Q: The target is a lysozyme from Pseudoalteromonas: MPSNDTQFIQQLKRFEGEIAHLYLDSRGNPTIGVGFLMANANQFCALNLVHKQSGKPASNSEKQAEYKKISKQKSGYKASWYAQFCELTLPSHETDKLLHTHLAQFKQELNRVFSKQSGFNCQFEQMPLSAQYALLDMAFNLGTPHLAKNWPKLHHAIKQQDWHCAAQECSRRHIQSERNAATEQLFKQASKTSSPTTKPSVLSWITSRIKSKLQP

The starting binder is a nanobody: EVQLVESGGGVVQPGGSLRLSCAASGFTFSNNFMYWYRQAAGIERELIARIIDDGDTKYVDSVKGRFTISRDNSENTMYLQMNSLRAEDTGLYYCAARSFFRRSHHDPDYWGQGTLVTVSS

The two are predicted to dock like this:
């Protein structure tokens, strides 16, 4: 069985979509993958990019040139429009590596937000696993600062360790109904378990159950 | 502790100029996207300009040619030179930073307190 983290990032890729070439986002920021921001050429050069045509590894100078070329393009276009200027592509397994790194960072952030020092009854990492992944999905989608500031009813439920109430307070506007349902079910599963169990395949099991209920 | 502190706001006549500053501390300046936002009364904050470590800039159409964003890495400071000011430029101007591990649609990680610019006719 793949790890729970591996299952989570595969589900996240399905919900977020993946773009294998460098583009400018709606704010004009260089971006690749599942919305990974590239603040400078060094970050882009750290990626194991390959040539679209040959599949051969790109050199640092090729990566630097492509970063500069795309960064100077006019903003305001769909991500796909930038593909015409790109020679380099990011293999999907490299997107997976980045997602594992980002997941680790979000776990650290959530441990600071949901902490005894912040007035909660437990640390994020001590929550039931399904509640942890529900919050991780929300953090990936909304950003940790937004989740920390703008969800008072959800925060109250978490302070009370009331995962049933958390399930009722986690719905986000402007996302797929399937994604909201998956998050709700993760919190509902937490209300049925008082602590993480050994190596469950929680995300795969919950996702399959949600999809079968939504597809007659 | 990350801090962003804006300064340079004030009252100016239409057609005038102001230079805003944003002093940053507590983080690696080059690992962040740096932004200027503005907020008019009763309206959501709007992104107006962005600068990256390589010095590349982007602007919204309403300020292009009038505003210039810049940075001084040695002073850990970002600037906004505002020329040809108009009444509709009146508002609170915020400095913001977004780290590289944010997603493209996320809010910035860090915000300043804002500095008021008033363009009175």
């Amino acid at each position: 069985m793949p790890s729970n983290d591996t299952q989570f990032i595969q589900q996240l890729k399905r919900f977020e979509g993946e773009i294998a070439h460098l583009y400018l986002d709606s704010r004009g920021n260089p971006t690749i993958g599942v919305g990974f921001l590239m603040a400078n050429a060094n970050q882009f050069c750290a990626l194991n990019l390959v040539h679209k045509q040959s599949g051969k590894p790109a050199s640092n100078s090729e990566k630097q040139a492509e970063y500069k070329k795309i960064s100077k393009q006019k903003s305001g276009y769909k991500a796909s429009w930038y593909a015409q200027f790109c020679e380099l592509t990011l293999p999907s397994h490299e997107t997976d590596k980045l997602l594992h790194t980002h997941l680790a960072q979000f776990k650290q952030e959530l441990n600071r937000v949901f902490s005894k020092q912040s007035g909660f009854n437990c640390q994020f990492e001590q929550m039931p696993l399904s509640a942890q992944y529900a919050l991780l999905d929300m953090a990936f989608n909304l950003g940790t600062p937004h989740l920390a500031k703008n969800w008072p009813k959800l925060h109250h439920a978490i302070k009370q360790q009331d995962w049933h109430c958390a399930a009722q307070e986690c719905s986000r506007r402007h996302i797929q109904s399937e994604r909201n349902a998956a998050t709700e079910q993760l919190f509902k599963q937490a209300s049925k378990t008082s602590s993480p169990t050994t190596k469950p395949s929680v995300l795969s099991w919950i996702t399959s159950r949600i999809k079968s209920k939504l597809q007659p | 502790e990350v801090q962003l502190v804006e300064s340079g706001g004030g009252v100016v006549q239409p057609g005038g100029s102001l230079r805003l500053s944003c002093a940053a501390s507590g983080f690696t300046f080059s690992n962040n996207f740096m932004y200027w936002y503005r907020q008019a009364a009763g309206i959501e904050r709007e992104l107006i300009a962005r600068i990256i470590d390589d010095g590349d800039t982007k602007y919204v159409d309403s300020v292009k040619g009038r505003f210039t964003i810049s940075r001084d890495n040695s002073e850990n400071t970002m600037y906004l030179q505002m020329n040809s000011l108009r009444a509709e430029d009146t508002g609170l101007y915020y400095c913001a930073a977004r780290s590289f591990f944010r997603r493209s649609h996320h809010d910035p990680d860090y915000w300043g307190q804002g500095t008021l610019v008033t363009v009175s006719s």

Where do they meet?

A: The nanobody's CDR1 and CDR2 loops face target residues around G28 to N40 and Y67 to K72, while CDR3 reaches E16, H102 to E109 and F140 to G143. Numbering is sequential along each chain, with no antibody scheme. All structures and binding effects here are computed, not measured. Each step is compared with the best design so far, called the reference.

Q: CDR3's D109 only grazes target P145. If I introduce D109I, does binding go down?

A: Yes, predicted binding drops sharply, and no reliable pose emerges. So faint a contact does not explain the loss.

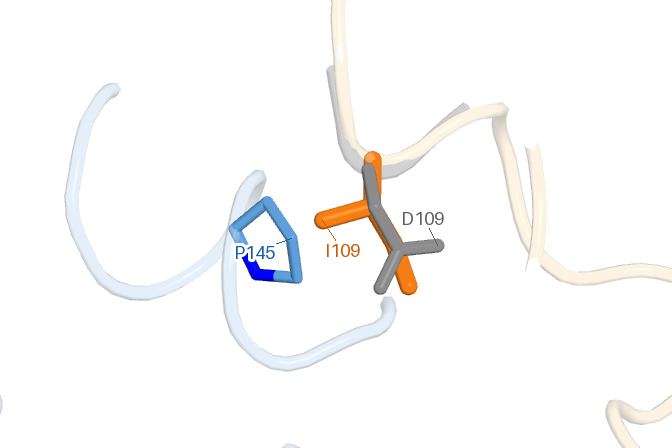
D109I is laid onto the earlier pose near target P145, with the old side chain gray, the new one orange and the target blue. These views use one predicted model apiece and draw its polar contacts as dashes; the text follows the consensus of the predictions, so the two can differ.

Q: D53 in CDR2 rests against target N40. Does D53F make the binder less effective?

A: Yes, it is predicted to be less effective. The complex cannot be modelled with confidence, but a phenyl ring may be a poor partner for that polar amide.

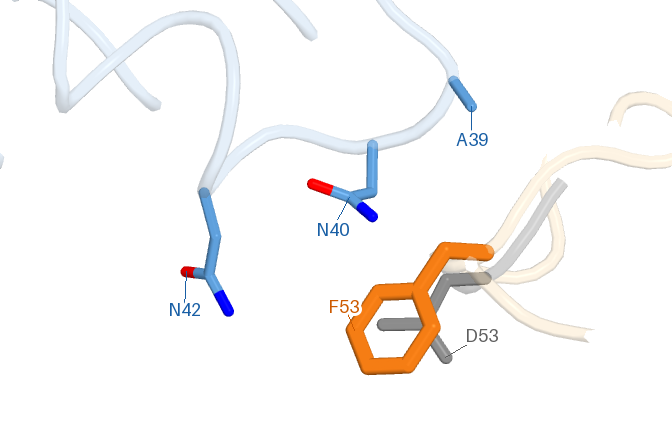
D53F is shown with target A39, N40 and N42.

Q: CDR1's F33 lies against target N29, P30 and L37 to A39. CDR3's H106 touches target L142 and hydrogen-bonds to the backbone of F140 and G143. Would F33D with H106W disrupt binding?

A: Yes, predicted binding is severely disrupted, leaving no dependable pose. Aspartate may bury a charge, or tryptophan may crowd its neighbours, but neither substitution can be blamed separately.

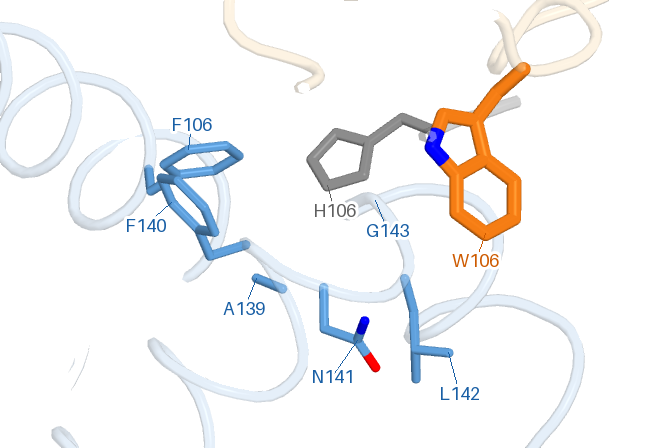
H106W is shown with target F106 and A139 to G143.

Q: D107 in CDR3 just brushes target H146. Tell me what D107A does to affinity.

A: It leaves predicted affinity about unchanged, so the starting design remains the reference. Alanine skims target R27, binder K58 gains a hydrogen bond to the backbone of target Q73, and binder R98 forms a salt bridge with target D25. Added contacts need not bring a net gain.

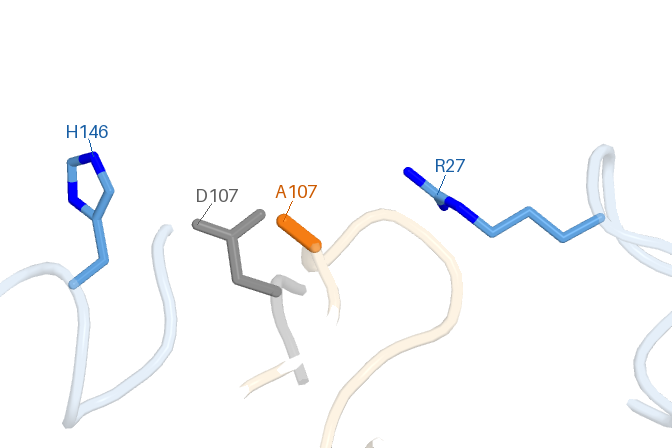
D107A is shown with target R27 and H146.

Q: CDR3's S104 touches target D25, and its backbone hydrogen-bonds to target R27. Predict which way S104I shifts affinity.

A: Downward; affinity is expected to drop. No trustworthy pose results, though a branched, nonpolar side chain may be too bulky here.

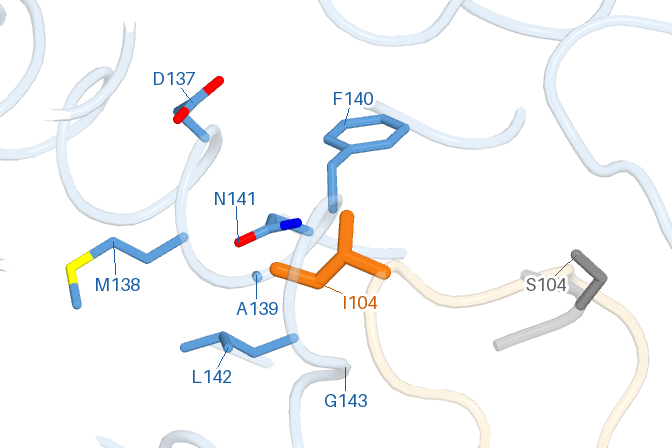
S104I is laid onto the earlier pose beside target D137 to G143.

Q: R50 in CDR2 hydrogen-bonds to target N29 and the backbone of G28. Is R50Y an improvement?

A: No, it is a large predicted regression, with the binder's placement uncertain. Tyrosine probably cannot replace arginine's flexible reach and multiple hydrogen-bond donors.

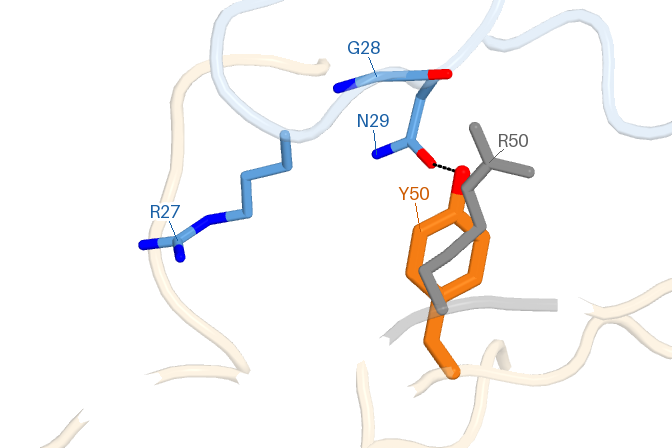
R50Y is shown with target R27, G28 and N29.

Q: Binder H106 still bonds to the target backbone at F140 and G143. If I introduce H106S, does binding go down?

A: No, predicted binding goes up, and this becomes the reference. The backbone of S106 hydrogen-bonds to target R27, which also gains contacts with binder Y35 and Y37. Binder N31 replaces S30 in bonding to target N40, while F33 loses target P30. The smaller residue may let the loop settle differently around R27.

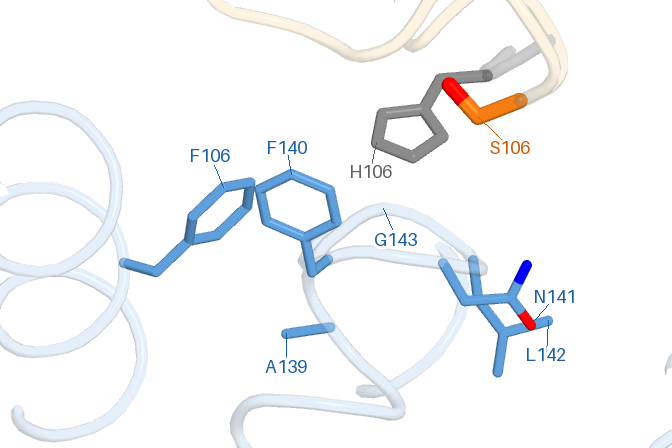
H106S is shown with target F106 and A139 to G143.

Q: In this reference, binder R50 keeps its bonds to target G28 and N29. Does R50S render the binder less effective?

A: Yes, far less effective in the prediction, which finds no convincing pose. With both a large and a small replacement failing, arginine's particular hydrogen bonding seems to matter.

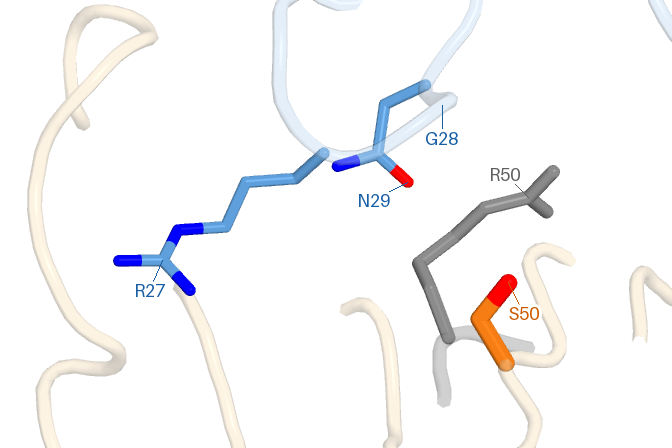
R50S is shown with target R27, G28 and N29.

Q: Binder D53 now touches target A39, shares a backbone hydrogen bond with it, and bonds to target N40. Would D53S disrupt binding?

A: Yes, modelled binding is badly disrupted. Serine keeps both bonds and adds another to A39, and binder S30 and F33 regain their earlier contacts. Farther off, however, CDR3 loses packing against target Q43 and Q105 and its salt bridge from R102 to target E109. Aspartate may help position the binder as a whole.

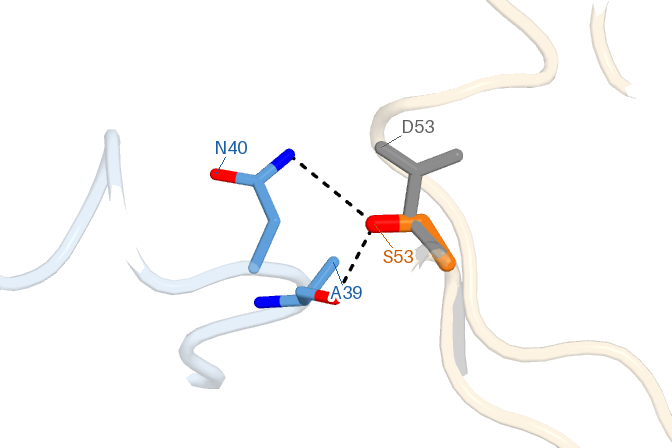
D53S is shown with target A39 and N40.

Q: CDR2's K58 hydrogen-bonds to the target backbone at S71 and Q73. What does K58Y do to affinity?

A: It greatly lowers predicted affinity, and the pose becomes unreliable. Lysine's ammonium group probably suits those backbone carbonyls in a way that a rigid phenol cannot.

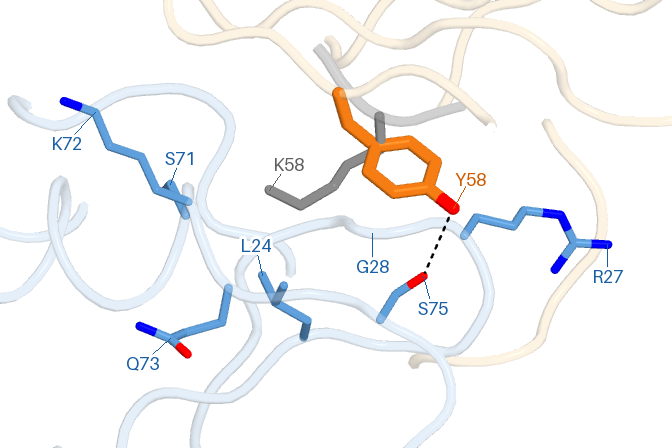
K58Y is shown with target G28, S71, K72, Q73 and S75.

Q: F100 in CDR3 leans on target Q43. In which direction does F100E shift affinity?

A: Downward, according to the prediction. Glutamate hardly reaches Q43, and binder R103 loses its contacts with target V34, although binder K58 picks up target G28. The lost packing may account for the decline.

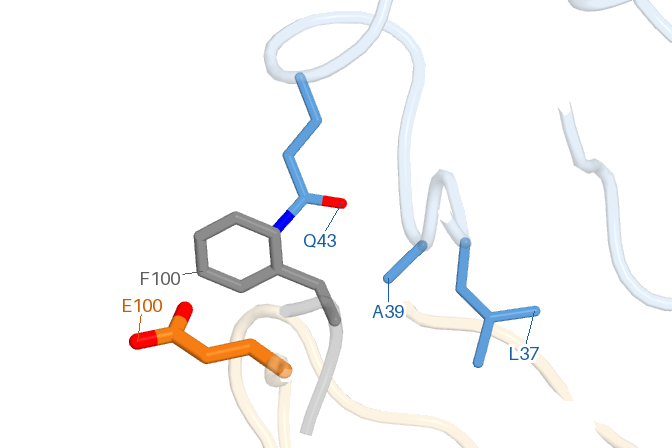
F100E is shown with target L37, A39 and Q43.

Q: CDR3's R98 contacts target L37 and sits near the similarly charged target R27. Does R98L represent an improvement?

A: Yes, a predicted improvement, and it joins H106S in the reference. Leucine keeps the L37 contact. Elsewhere, binder S30 and F33 regain target N40 and P30, while binder N31, Y37 and D53 each give up a contact. The likely benefit is removing charge repulsion while preserving nonpolar packing.

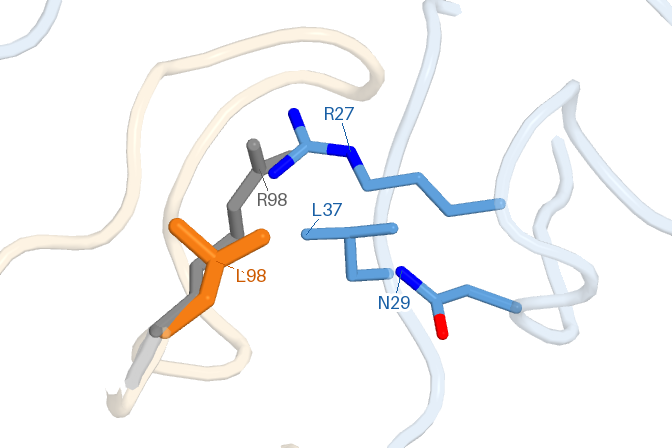
R98L is shown with target R27, N29 and L37.

Q: CDR2's I52 sits against target P30 and Y67, and binder F100 against target Q43. If I introduce I52L and F100N together, does binding go down?

A: No, computed binding goes up, and both are carried forward. L52 keeps only P30, while N100 touches Q43 and hydrogen-bonds to it. Binder R50 loses its bond to target N29, and D53 its backbone bond to target A39. Pairing the two amides may help, but neither substitution is tested alone.

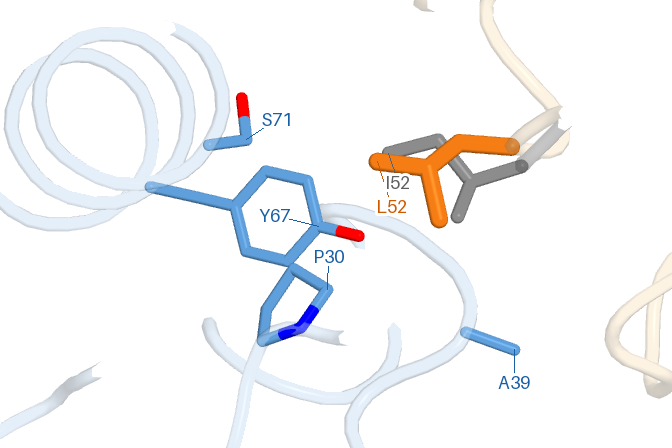
I52L is shown with target P30, A39, Y67 and S71.

Q: CDR3's R103 now lies against target F36 and F140 and hydrogen-bonds to target H102. Does R103L make the binder less effective?

A: No, it is predicted to be more effective and becomes the reference. Leucine nestles among target E16, G35, F36 and F140. Binder D107 gains hydrogen bonds to target L142 and H146, and binder D53 to target N40. This partly aromatic pocket plausibly prefers a compact nonpolar residue to a long charged one.

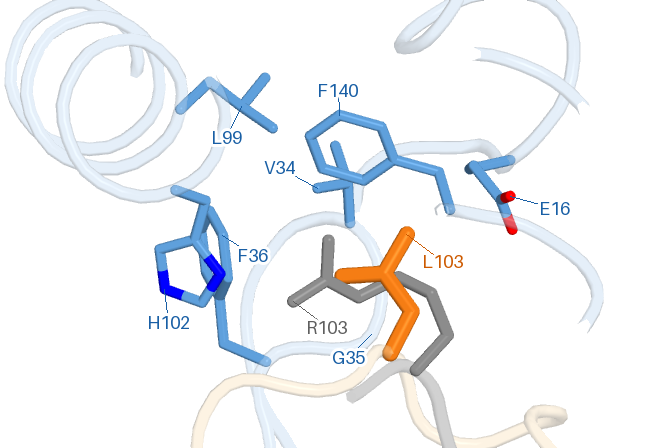
R103L is shown with target E16, G35, F36, H102 and F140.

Q: P108 in CDR3 makes only glancing contact with target R27. Would P108L disrupt binding?

A: Yes, predicted binding suffers heavily. Leucine does pack against R27, and binder Y110 reaches target P145, but binder R50 loses its packing with target G28, and N100 its bond to target Q43. Proline's rigid ring may be holding CDR3 in shape.

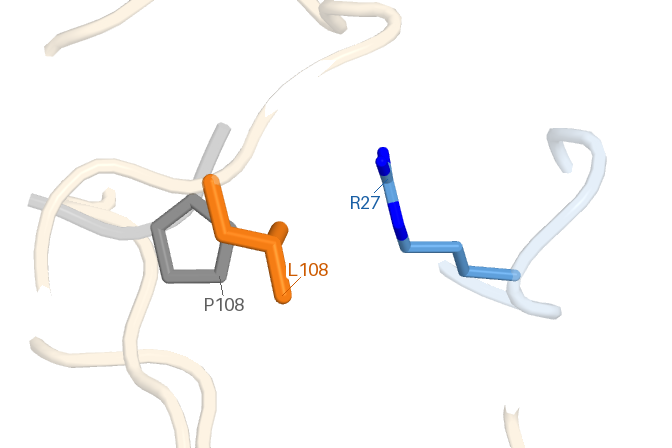
P108L is shown with target R27.

Q: Binder S104 now touches target G35, with a hydrogen bond between their backbones. Tell me what S104N does to affinity.

A: It lowers predicted affinity, so serine stays. Asparagine keeps the G35 contacts and adds target D25 and T31. Binder R102 gains target F106, but binder D107 loses its bond to target H146. Taken with S104I, this suggests that the position suits a small side chain.

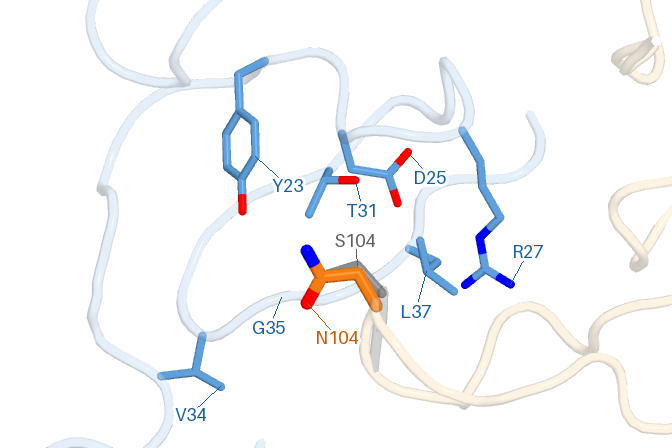
S104N is shown with target D25, T31 and G35.

Q: Which design comes out best overall?

A: The one carrying I52L, R98L, F100N, R103L and H106S, which has a confidently modelled interface and is predicted to bind far better than the start: EVQLVESGGGVVQPGGSLRLSCAASGFTFSNNFMYWYRQAAGIERELIARILDDGDTKYVDSVKGRFTISRDNSENTMYLQMNSLRAEDTGLYYCAALSNFRLSHSDPDYWGQGTLVTVSS

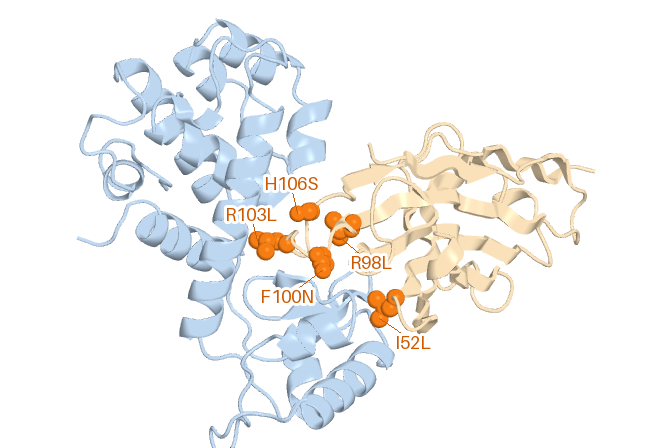
The final complex shows the target in pale blue and the binder in pale orange, with the substituted side chains as orange spheres.

Q: What does this target want from a binder?

A: In CDR2, the predictions favor long, positively charged donors, R50 and K58, for the target backbone at G28, S71 and Q73, along with aspartate at 53 beside target N40. Binder F33 against target L37 to A39 persists, as do the salt bridges from D56 and R102 to target K72 and E109, though no step isolates their contributions.

In CDR3, they favor leucine at 98 against target L37 and at 103 against target F36 and F140. Small serines suit 104 and 106, where the binder's backbone does the bonding, and proline suits 108. Asparagine at 100, facing target Q43, is favored in combination with leucine at 52.

They argue against a positive charge at 98 near target R27, glutamate at 100, larger residues at 104, and replacing R50, D53 or K58. They also disfavor swapping P108 or D109 for branched nonpolar residues, however lightly the originals touch the target.